The starting design is a 114-residue nanobody that sits against a largely helical patch of its target, a DUF2492 family protein from an unclassified Vibrio.

Target sequence: MAQQIHGHTVLDILSENSLTREELKSYLTEKYGKDVLFHTCQSEGLDFDTLFDFFISKQKVSCVAGKFSSCAANKCAH

Starting nanobody: QVQLQESGGGLVQAGGSLRLSCAASGSISSNDAMGWYRQAPGKQREFVAISDGVNGYYAGSVKGRFTISRDNAKNTVYLQMNSLEPEDTAVYYCNVIVGPGRYWGQGTQVTVSA

Here is the predicted structure of the unmutated complex.
Amino acid sequence: MAQQIHGHTVLDILSENSLTREELKSYLTEKYGKDVLFHTCQSEGLDFDTLFDFFISKQKVSCVAGKFSSCAANKCAH
Amino acid sequence: QVQLQESGGGLVQAGGSLRLSCAASGSISSNDAMGWYRQAPGKQREFVAISDGVNGYYAGSVKGRFTISRDNAKNTVYLQMNSLEPEDTAVYYCNVIVGPGRYWGQGTQVTVSA
């Protein structure tokens, strides 16, 4: 059963943990199912890779030695 | 509209190298992230690398062997693939992130023989 998870949930995970892209994808897949989809304030139906590439493109995440984390200043207000 | 044209694929022996190119045309900015995915027969498409125009980011299976680079003046991204293994055999797809959307190329075949 596919769920749509808000992208903020992913950023929250990364605000508290530093994970590789593969670790994060695996965690989300195990927790929410293989076919999990994501949404943002402006987009629906994103797969993990599309969501994460969007985060990279918009500088919502930072990376040190292959481990990603998020900056609280990059989260949507409210 | 954005169009992507991949080139540089081919047949190479294990341990060899290839350099893939992808030229983007249309409504694209030098700030739009560009990257590479690959799909082997019978498998799901998987992430390989992405460049945000400043830094490159890699899947763990290719880190240290592949290098992504970008020529912003030409809106062209490159993937230098070294130390190729048979497991790298796949169709390699270029992509670009424009706003919330993503555009794909038609793919270029890379075949690595033992």
């Amino acid at each position: 059963m596919a769920q749509q998870i808000h992208g903020h949930t992913v950023l929250d995970i990364l605000s508290e943990n530093s994970l590789t892209r593969e670790e994060l994808k695996s965690y989300l897949t195990e927790k929410y199912g293989k076919d999990v989809l994501f949404h943002t304030c402006q987009s629906e139906g994103l797969d993990f890779d599309t969501l994460f590439d969007f985060f990279i493109s918009k500088q919502k995440v930072s990376c040190v030695a292959g481990k990603f984390s998020s900056c609280a200043a990059n989260k949507c207000a409210h | 509209q954005v169009q992507l044209q991949e080139s540089g694929g081919g047949l190479v022996q294990a341990g060899g190298s290839l350099r893939l190119s992808c030229a983007a045309s249309g409504s694209i900015s030098s700030n739009d992230a560009m990257g590479w995915y690959r799909q082997a027969p019978g498998k799901q498409r998987e992430f390989v690398a992405i460049s945000d125009g400043v830094n490159g980011y890699y899947a763990g299976s290719v880190k240290g062997r592949f290098t992504i680079s970008r020529d912003n003046a030409k809106n062209t991204v490159y993937l230098q693939m070294n130390s190729l293994e048979p497991e790298d055999t796949a169709v390699y797809y270029c992509n670009v992130i424009v706003g919330p959307g993503r555009y794909w190329g038609q793919g270029t075949q890379v075949t690595v023989s033992a």

All structures and binding changes here come from computation rather than laboratory measurement. Numbering is sequential along each chain, not by an antibody scheme.

In the binder's framework, Tyr37 hydrogen-bonds to target Arg21 and Asp53, Phe47 rests on Arg21, and Gly60 makes a backbone hydrogen bond to target Glu22. In CDR2, Ile50 lies against target Asp53 and Ile56, while Tyr57 covers target Ile56, Cys63 and Phe68. Ala33 in CDR1 meets target Ser57. In CDR3, Ile97 contacts target Asp53 and Ser57, and Arg102 forms a salt bridge with Asp53 and hydrogen bonds to target Thr50 and the Asp49 backbone.

## Mutant 1

What do N31D, D52A and I97L do to the starting design?

Result: The predicted effect is positive, and this mutant becomes the running best. Binder Leu97 keeps target Asp53 but trades Ser57 for Phe54, a natural partner for leucine. Binder Ala52 settles against target Ile56, which the aspartate only grazed, while position 31 stays marginal. Better hydrophobic contact may explain the gain, though no replacement is tested alone.

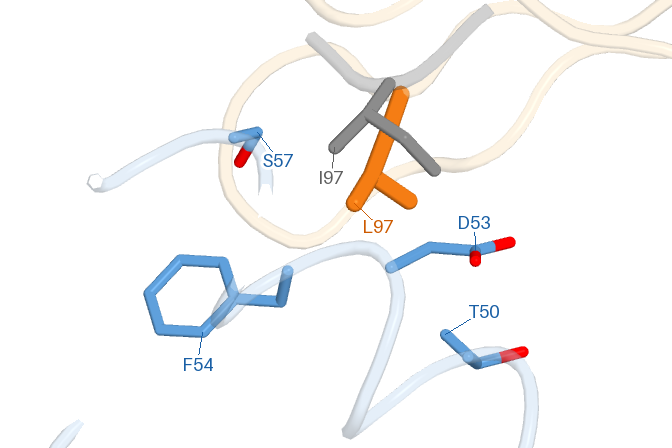
I97L near target Asp53, Phe54 and Ser57, with the old side chain gray, the new one orange and target residues blue. In every panel, a dashed line is a polar contact in that particular model; the text follows the consensus of the predictions, so the two can differ.

## Mutant 2

How do Y57F, P100Q and R102Y compare with the running best?

Result: The predicted effect is about neutral, so the running best stays. Binder Phe57 keeps the tyrosine's contacts, suggesting the hydroxyl is dispensable. Where proline only brushed target Ser43, Gln100 hydrogen-bonds to target Thr40, Gln42 and Ser43 and reaches Leu46 and Phe54. Binder Tyr102 hydrogen-bonds to target Asp53 but gives up the salt bridge and the hydrogen bond to Thr50. Gains and losses may cancel.

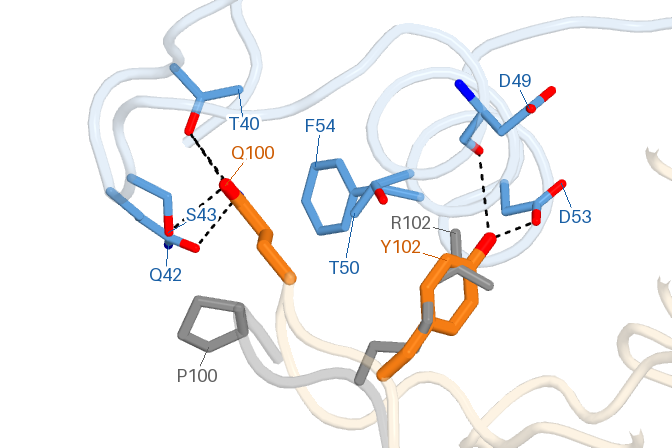
P100Q and R102Y with target Thr40, Gln42, Ser43, Thr50 and Asp53.

## Mutant 3

What happens with I50L, Y57K and A59R, all in CDR2?

Result: This mutant is expected to be a far weaker binder and is dropped. It cannot be placed reliably on the target, so its contacts are unknown. Lysine plausibly makes a poor substitute for a ring against the nonpolar target residues Ile56, Cys63 and Phe68.

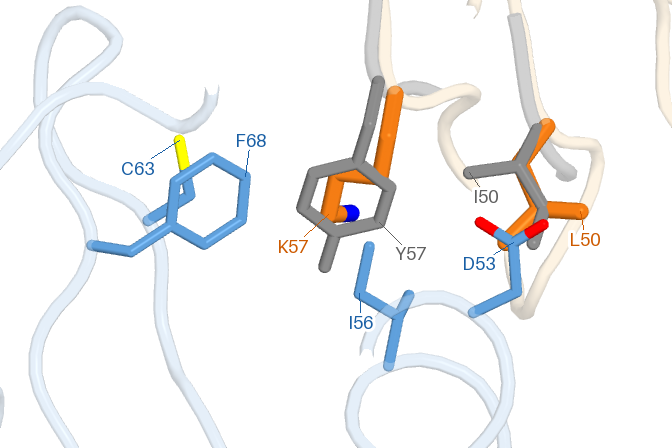
Y57K and I50L with target Asp53, Ile56, Cys63 and Phe68.

## Mutant 4

How does the running best respond to A59K, L97W and P100V?

Result: The predicted effect is strongly negative, and none is kept. No dependable complex emerges. Tryptophan may be too large for the space binder Leu97 fills beside target Asp53 and Phe54, although the two peripheral replacements could contribute.

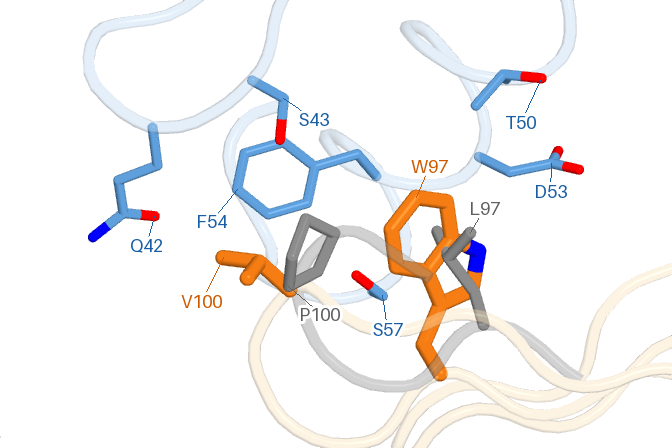
L97W and P100V beside target Ser43, Asp53 and Phe54.

## Mutant 5

What follows from I50L, L97Y and R102Y?

Result: A much weaker binder is expected, and the running best holds. The binding arrangement is uncertain. Binder Tyr102 is tolerated in mutant 2, so suspicion falls on the other replacements or on the combination, which alters three neighbours of target Asp53 at once.

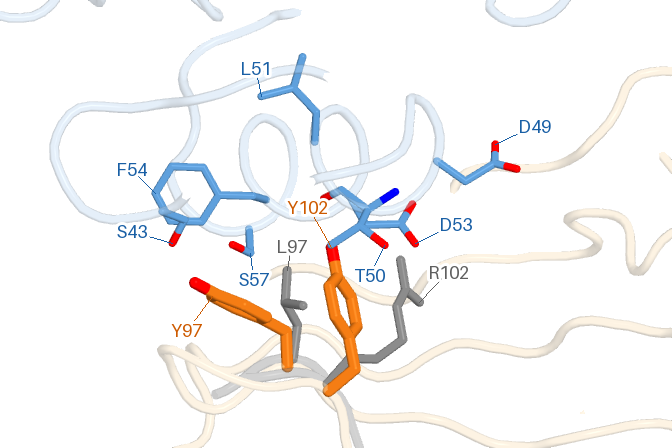
R102Y and L97Y laid onto the earlier design's pose, near target Thr50, Asp53 and Phe54.

## Mutant 6

What if CDR2 takes I50Y, A52S and Y57W?

Result: The predicted effect is sharply negative, so the mutant is set aside. All three original residues lie against target Ile56, and two larger aromatics might crowd that spot, but there is no trustworthy structure to confirm it.

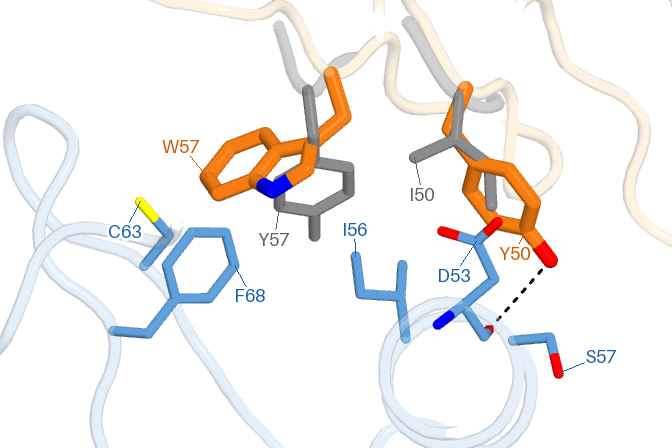
Y57W and I50Y around target Asp53, Ile56, Cys63 and Phe68.

## Mutant 7

How do I50N, Y57I and L97S fare?

Result: They are expected to give a far weaker binder and are discarded. The new contacts are unresolved. Polar side chains at binder positions 50 and 97, together with the loss of the ring at 57, probably strip hydrophobic cover from target Phe54, Ile56 and Phe68.

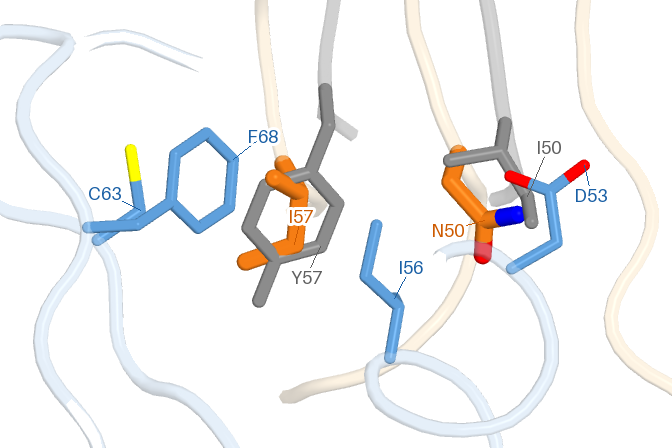
Y57I and I50N with target Asp53, Ile56, Cys63 and Phe68.

## Mutant 8

What is the effect of A52L, A59K and R102Q?

Result: It is predicted to be strongly negative, leaving the running best unchanged. No clear binding mode appears. Neutral glutamine cannot reproduce the salt bridge from binder Arg102 to target Asp53, and leucine may overfill the alanine's place beside target Ile56.

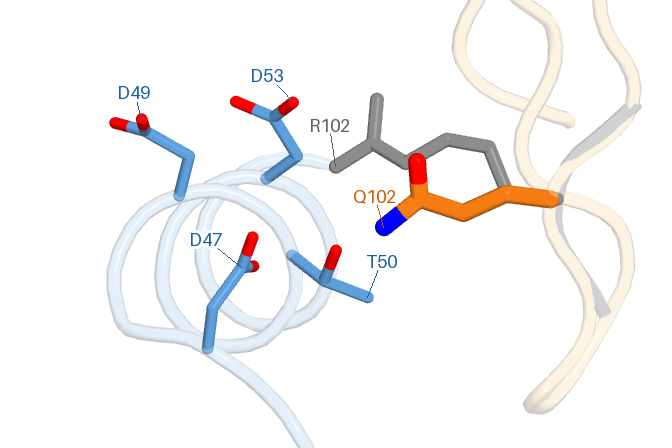
R102Q overlaid on the earlier design's pose, with target Asp49, Thr50 and Asp53.

## Mutant 9

Where do D31E, A52S and R102D lead?

Result: This mutant is expected to be a much weaker binder and is not kept. Its placement is unreliable, but charge repulsion is a reasonable guess, since binder Asp102 would face target Asp49 and Asp53, where arginine offered the opposite charge.

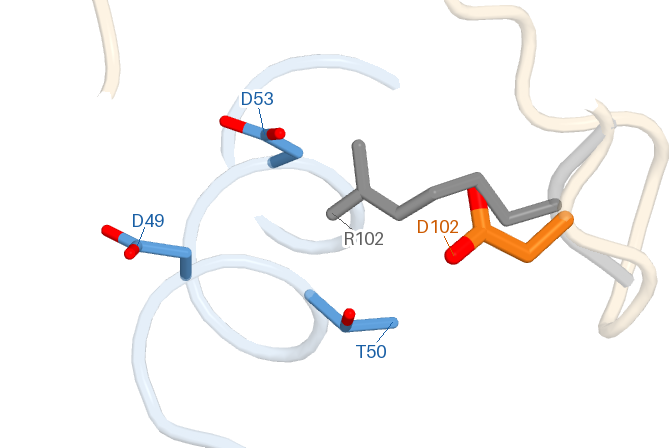
R102D laid onto the earlier design's pose, beside target Asp49, Thr50 and Asp53.

## Mutant 10

What comes of A33L, A52M and G99S, one in each CDR?

Result: The predicted effect is large and negative, and the running best stands. The original small residues sit near target Ser57, Ile56 and Phe54, respectively. Enlarging them may hold the surfaces apart, though no credible complex is available to show this.

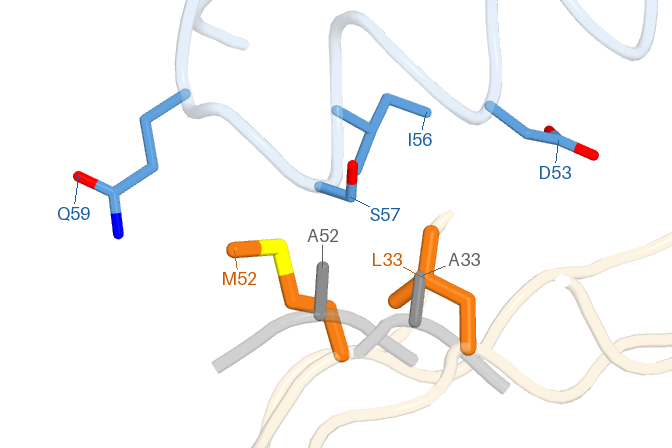
A52M and A33L near target Asp53, Ile56, Ser57 and Gln59.

## Mutant 11

How does the design do with D31Y, Y57V and G99A?

Result: It is expected to be a far weaker binder, so these are left behind. Its position on the target is undetermined. Valine probably cannot span target Ile56, Cys63 and Phe68 as binder Tyr57 does, and losing Gly99 may restrict the shape of CDR3.

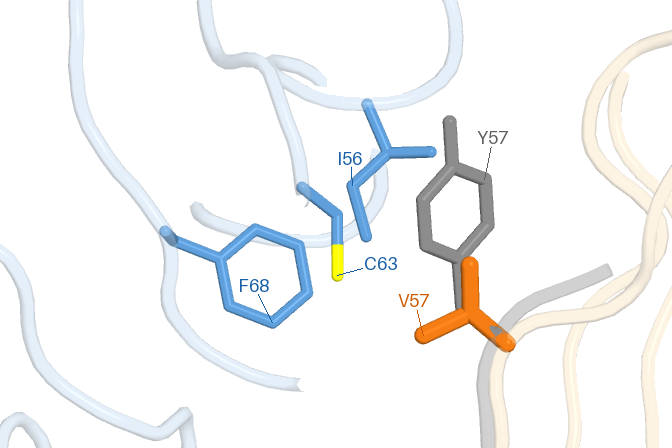
Y57V with target Ile56, Cys63 and Phe68.

## Mutant 12

What about Y57W, G99L and R102K?

Result: The predicted effect is heavily negative, and nothing carries forward. Without a settled structure, the cause is open. Lysine keeps the charge of binder Arg102 but lacks its branched hydrogen-bonding group, which suits target Thr50 and Asp53, and the other replacements add bulk.

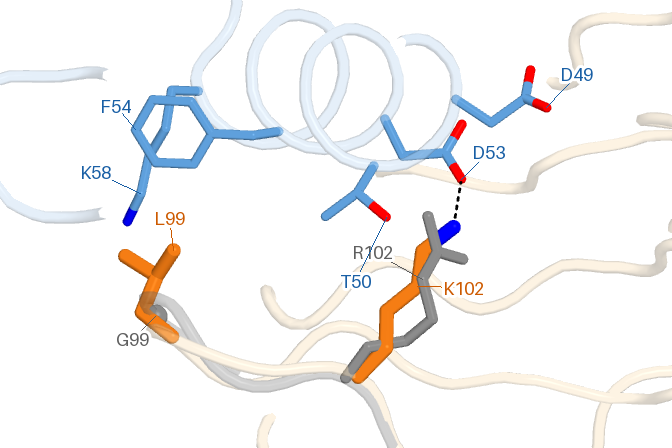
R102K and G99L with target Thr50, Asp53, Phe54 and Lys58.

## Mutant 13

What do L97K, P100A and R102K do in CDR3?

Result: A far weaker binder is expected, and the mutant is dropped. Its contacts cannot be assigned. Besides losing the arginine, it puts a charge where binder Leu97 meets target Phe54, which is likely to be costly to bury.

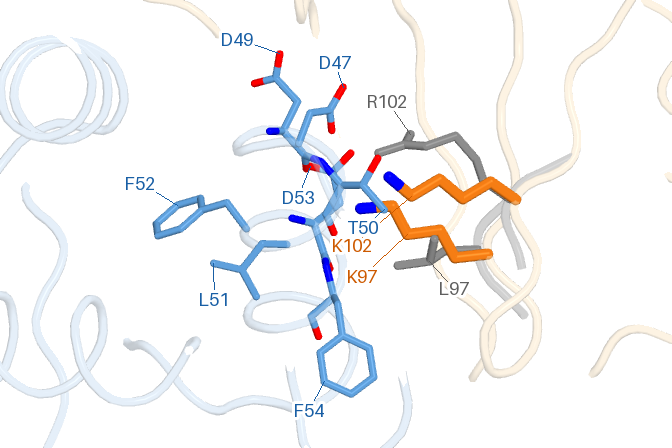
R102K and L97K overlaid on the earlier design's pose, near target Asp49, Thr50, Asp53 and Phe54.

## Mutant 14

How does the pair I50V and G101T perform?

Result: This mutant is expected to be a stronger binder and becomes the running best. The shorter binder Val50 only skims target Arg21, Asp53 and Ile56, and binder position 101 has no lasting contact before or after. Elsewhere, binder Ala33 shifts from target Ser57 to Asp53, and Leu97 gains target Thr50. The nanobody may sit a little differently, but the replaced residues' own contacts do not explain the gain.

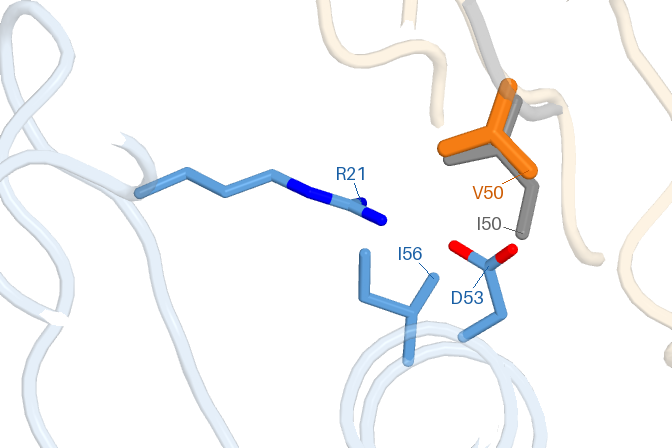
I50V beside target Arg21, Asp53 and Ile56.

## Mutant 15

What happens when V50I and L97I restore two starting residues, alongside Y58V?

Result: The predicted effect is negative, so the running best remains. Binder Ile50 regains its hold on target Asp53 and Ile56, but Ile97 loses target Thr50 and Phe54, and binder Ala33 returns to target Ser57. Binder position 58 stays off the interface. Leucine's shape may suit position 97 better, though this mutant does not isolate it.

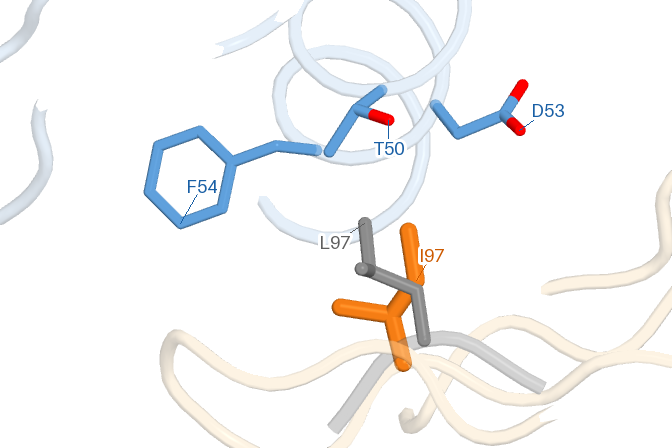
L97I with target Thr50, Asp53 and Phe54.

## Mutant 16

How do D31L, V50L and Y57H compare with the running best?

Result: They are expected to make a weaker binder and are not adopted. Binder His57 keeps target Ile56 but loses Cys63 and Phe68. Binder Leu50 presses on target Asp53 and Ile56, while Leu31 makes no stable contact. Binder Ala33, Ala52 and Leu97 lose target Asp53, Ile56 and Thr50, respectively. Both the smaller, more polar ring and the added bulk at 50 may contribute.

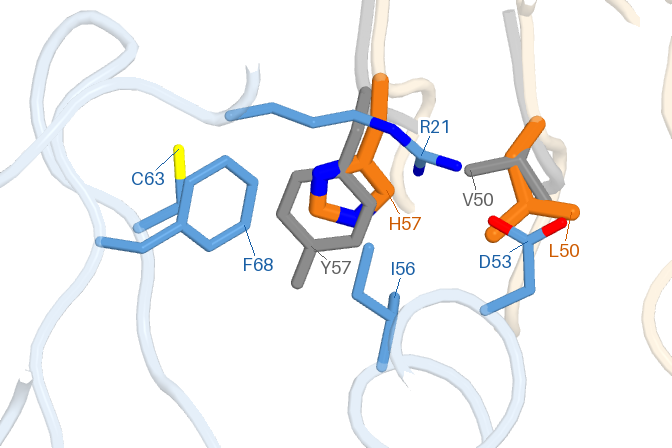
Y57H and V50L with target Asp53, Ile56, Cys63 and Phe68.

## Mutant 17

What do V54G, V98I and P100T bring?

Result: The predicted effect is positive, making this the running best. Unlike the proline, binder Thr100 hydrogen-bonds to target Ser43 and nestles against it, Leu46 and Phe54, a mixed surface suited to threonine's hydroxyl and methyl groups. Binder positions 54 and 98 have no persistent contact either way, while Ala52 loses target Ile56 and Leu97 loses target Thr50. Thr100 offers a plausible explanation, but the three replacements are not separated.

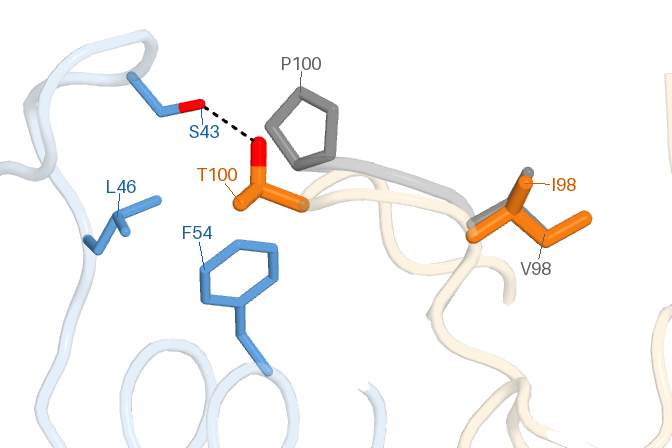
P100T and V98I with target Ser43, Leu46 and Phe54.

## The overall best

Mutant 17 is the best design and is expected to be a far stronger binder than the start, with a confidently predicted interface. It carries N31D, I50V, D52A, V54G, I97L, V98I, P100T and G101T.

Final sequence: QVQLQESGGGLVQAGGSLRLSCAASGSISSDDAMGWYRQAPGKQREFVAVSAGGNGYYAGSVKGRFTISRDNAKNTVYLQMNSLEPEDTAVYYCNVLIGTTRYWGQGTQVTVSA

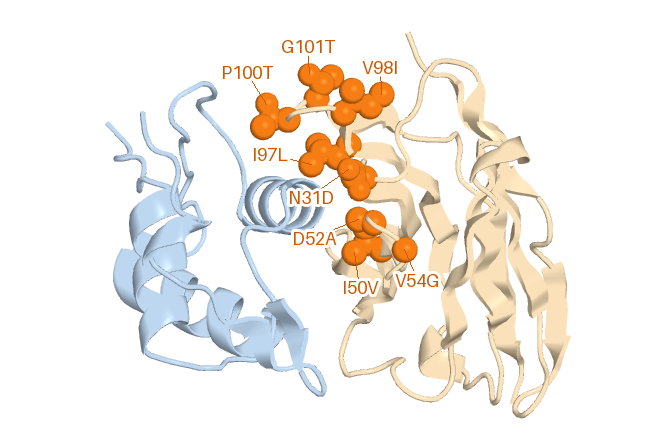
The whole final complex, with the target pale blue, the binder pale orange and side chains that differ from the start as orange spheres.

## What does this target want from a binder?

The predictions favor polar partners for target Asp53, flanked by well-fitted nonpolar contacts. Binder Arg102 supplies the salt bridge and Tyr37 a hydrogen bond. Tyr37, Phe47 and Gly60 also hold the target's Arg21 and Glu22 region, although they are never varied.

At binder position 57, tyrosine or phenylalanine covers target Ile56, Cys63 and Phe68. Leucine at 97 reaches target Phe54, and threonine at 100 extends the interface to target Ser43 and Leu46. The favored binder also keeps small side chains at Ala33, Val50, Ala52 and Gly99.

The predictions disfavor combinations that enlarge those small residues, put an aromatic or polar side chain at 97, remove the ring at 57 or place an acid at 102. Because every mutant combines replacements, these preferences are inferences about each position.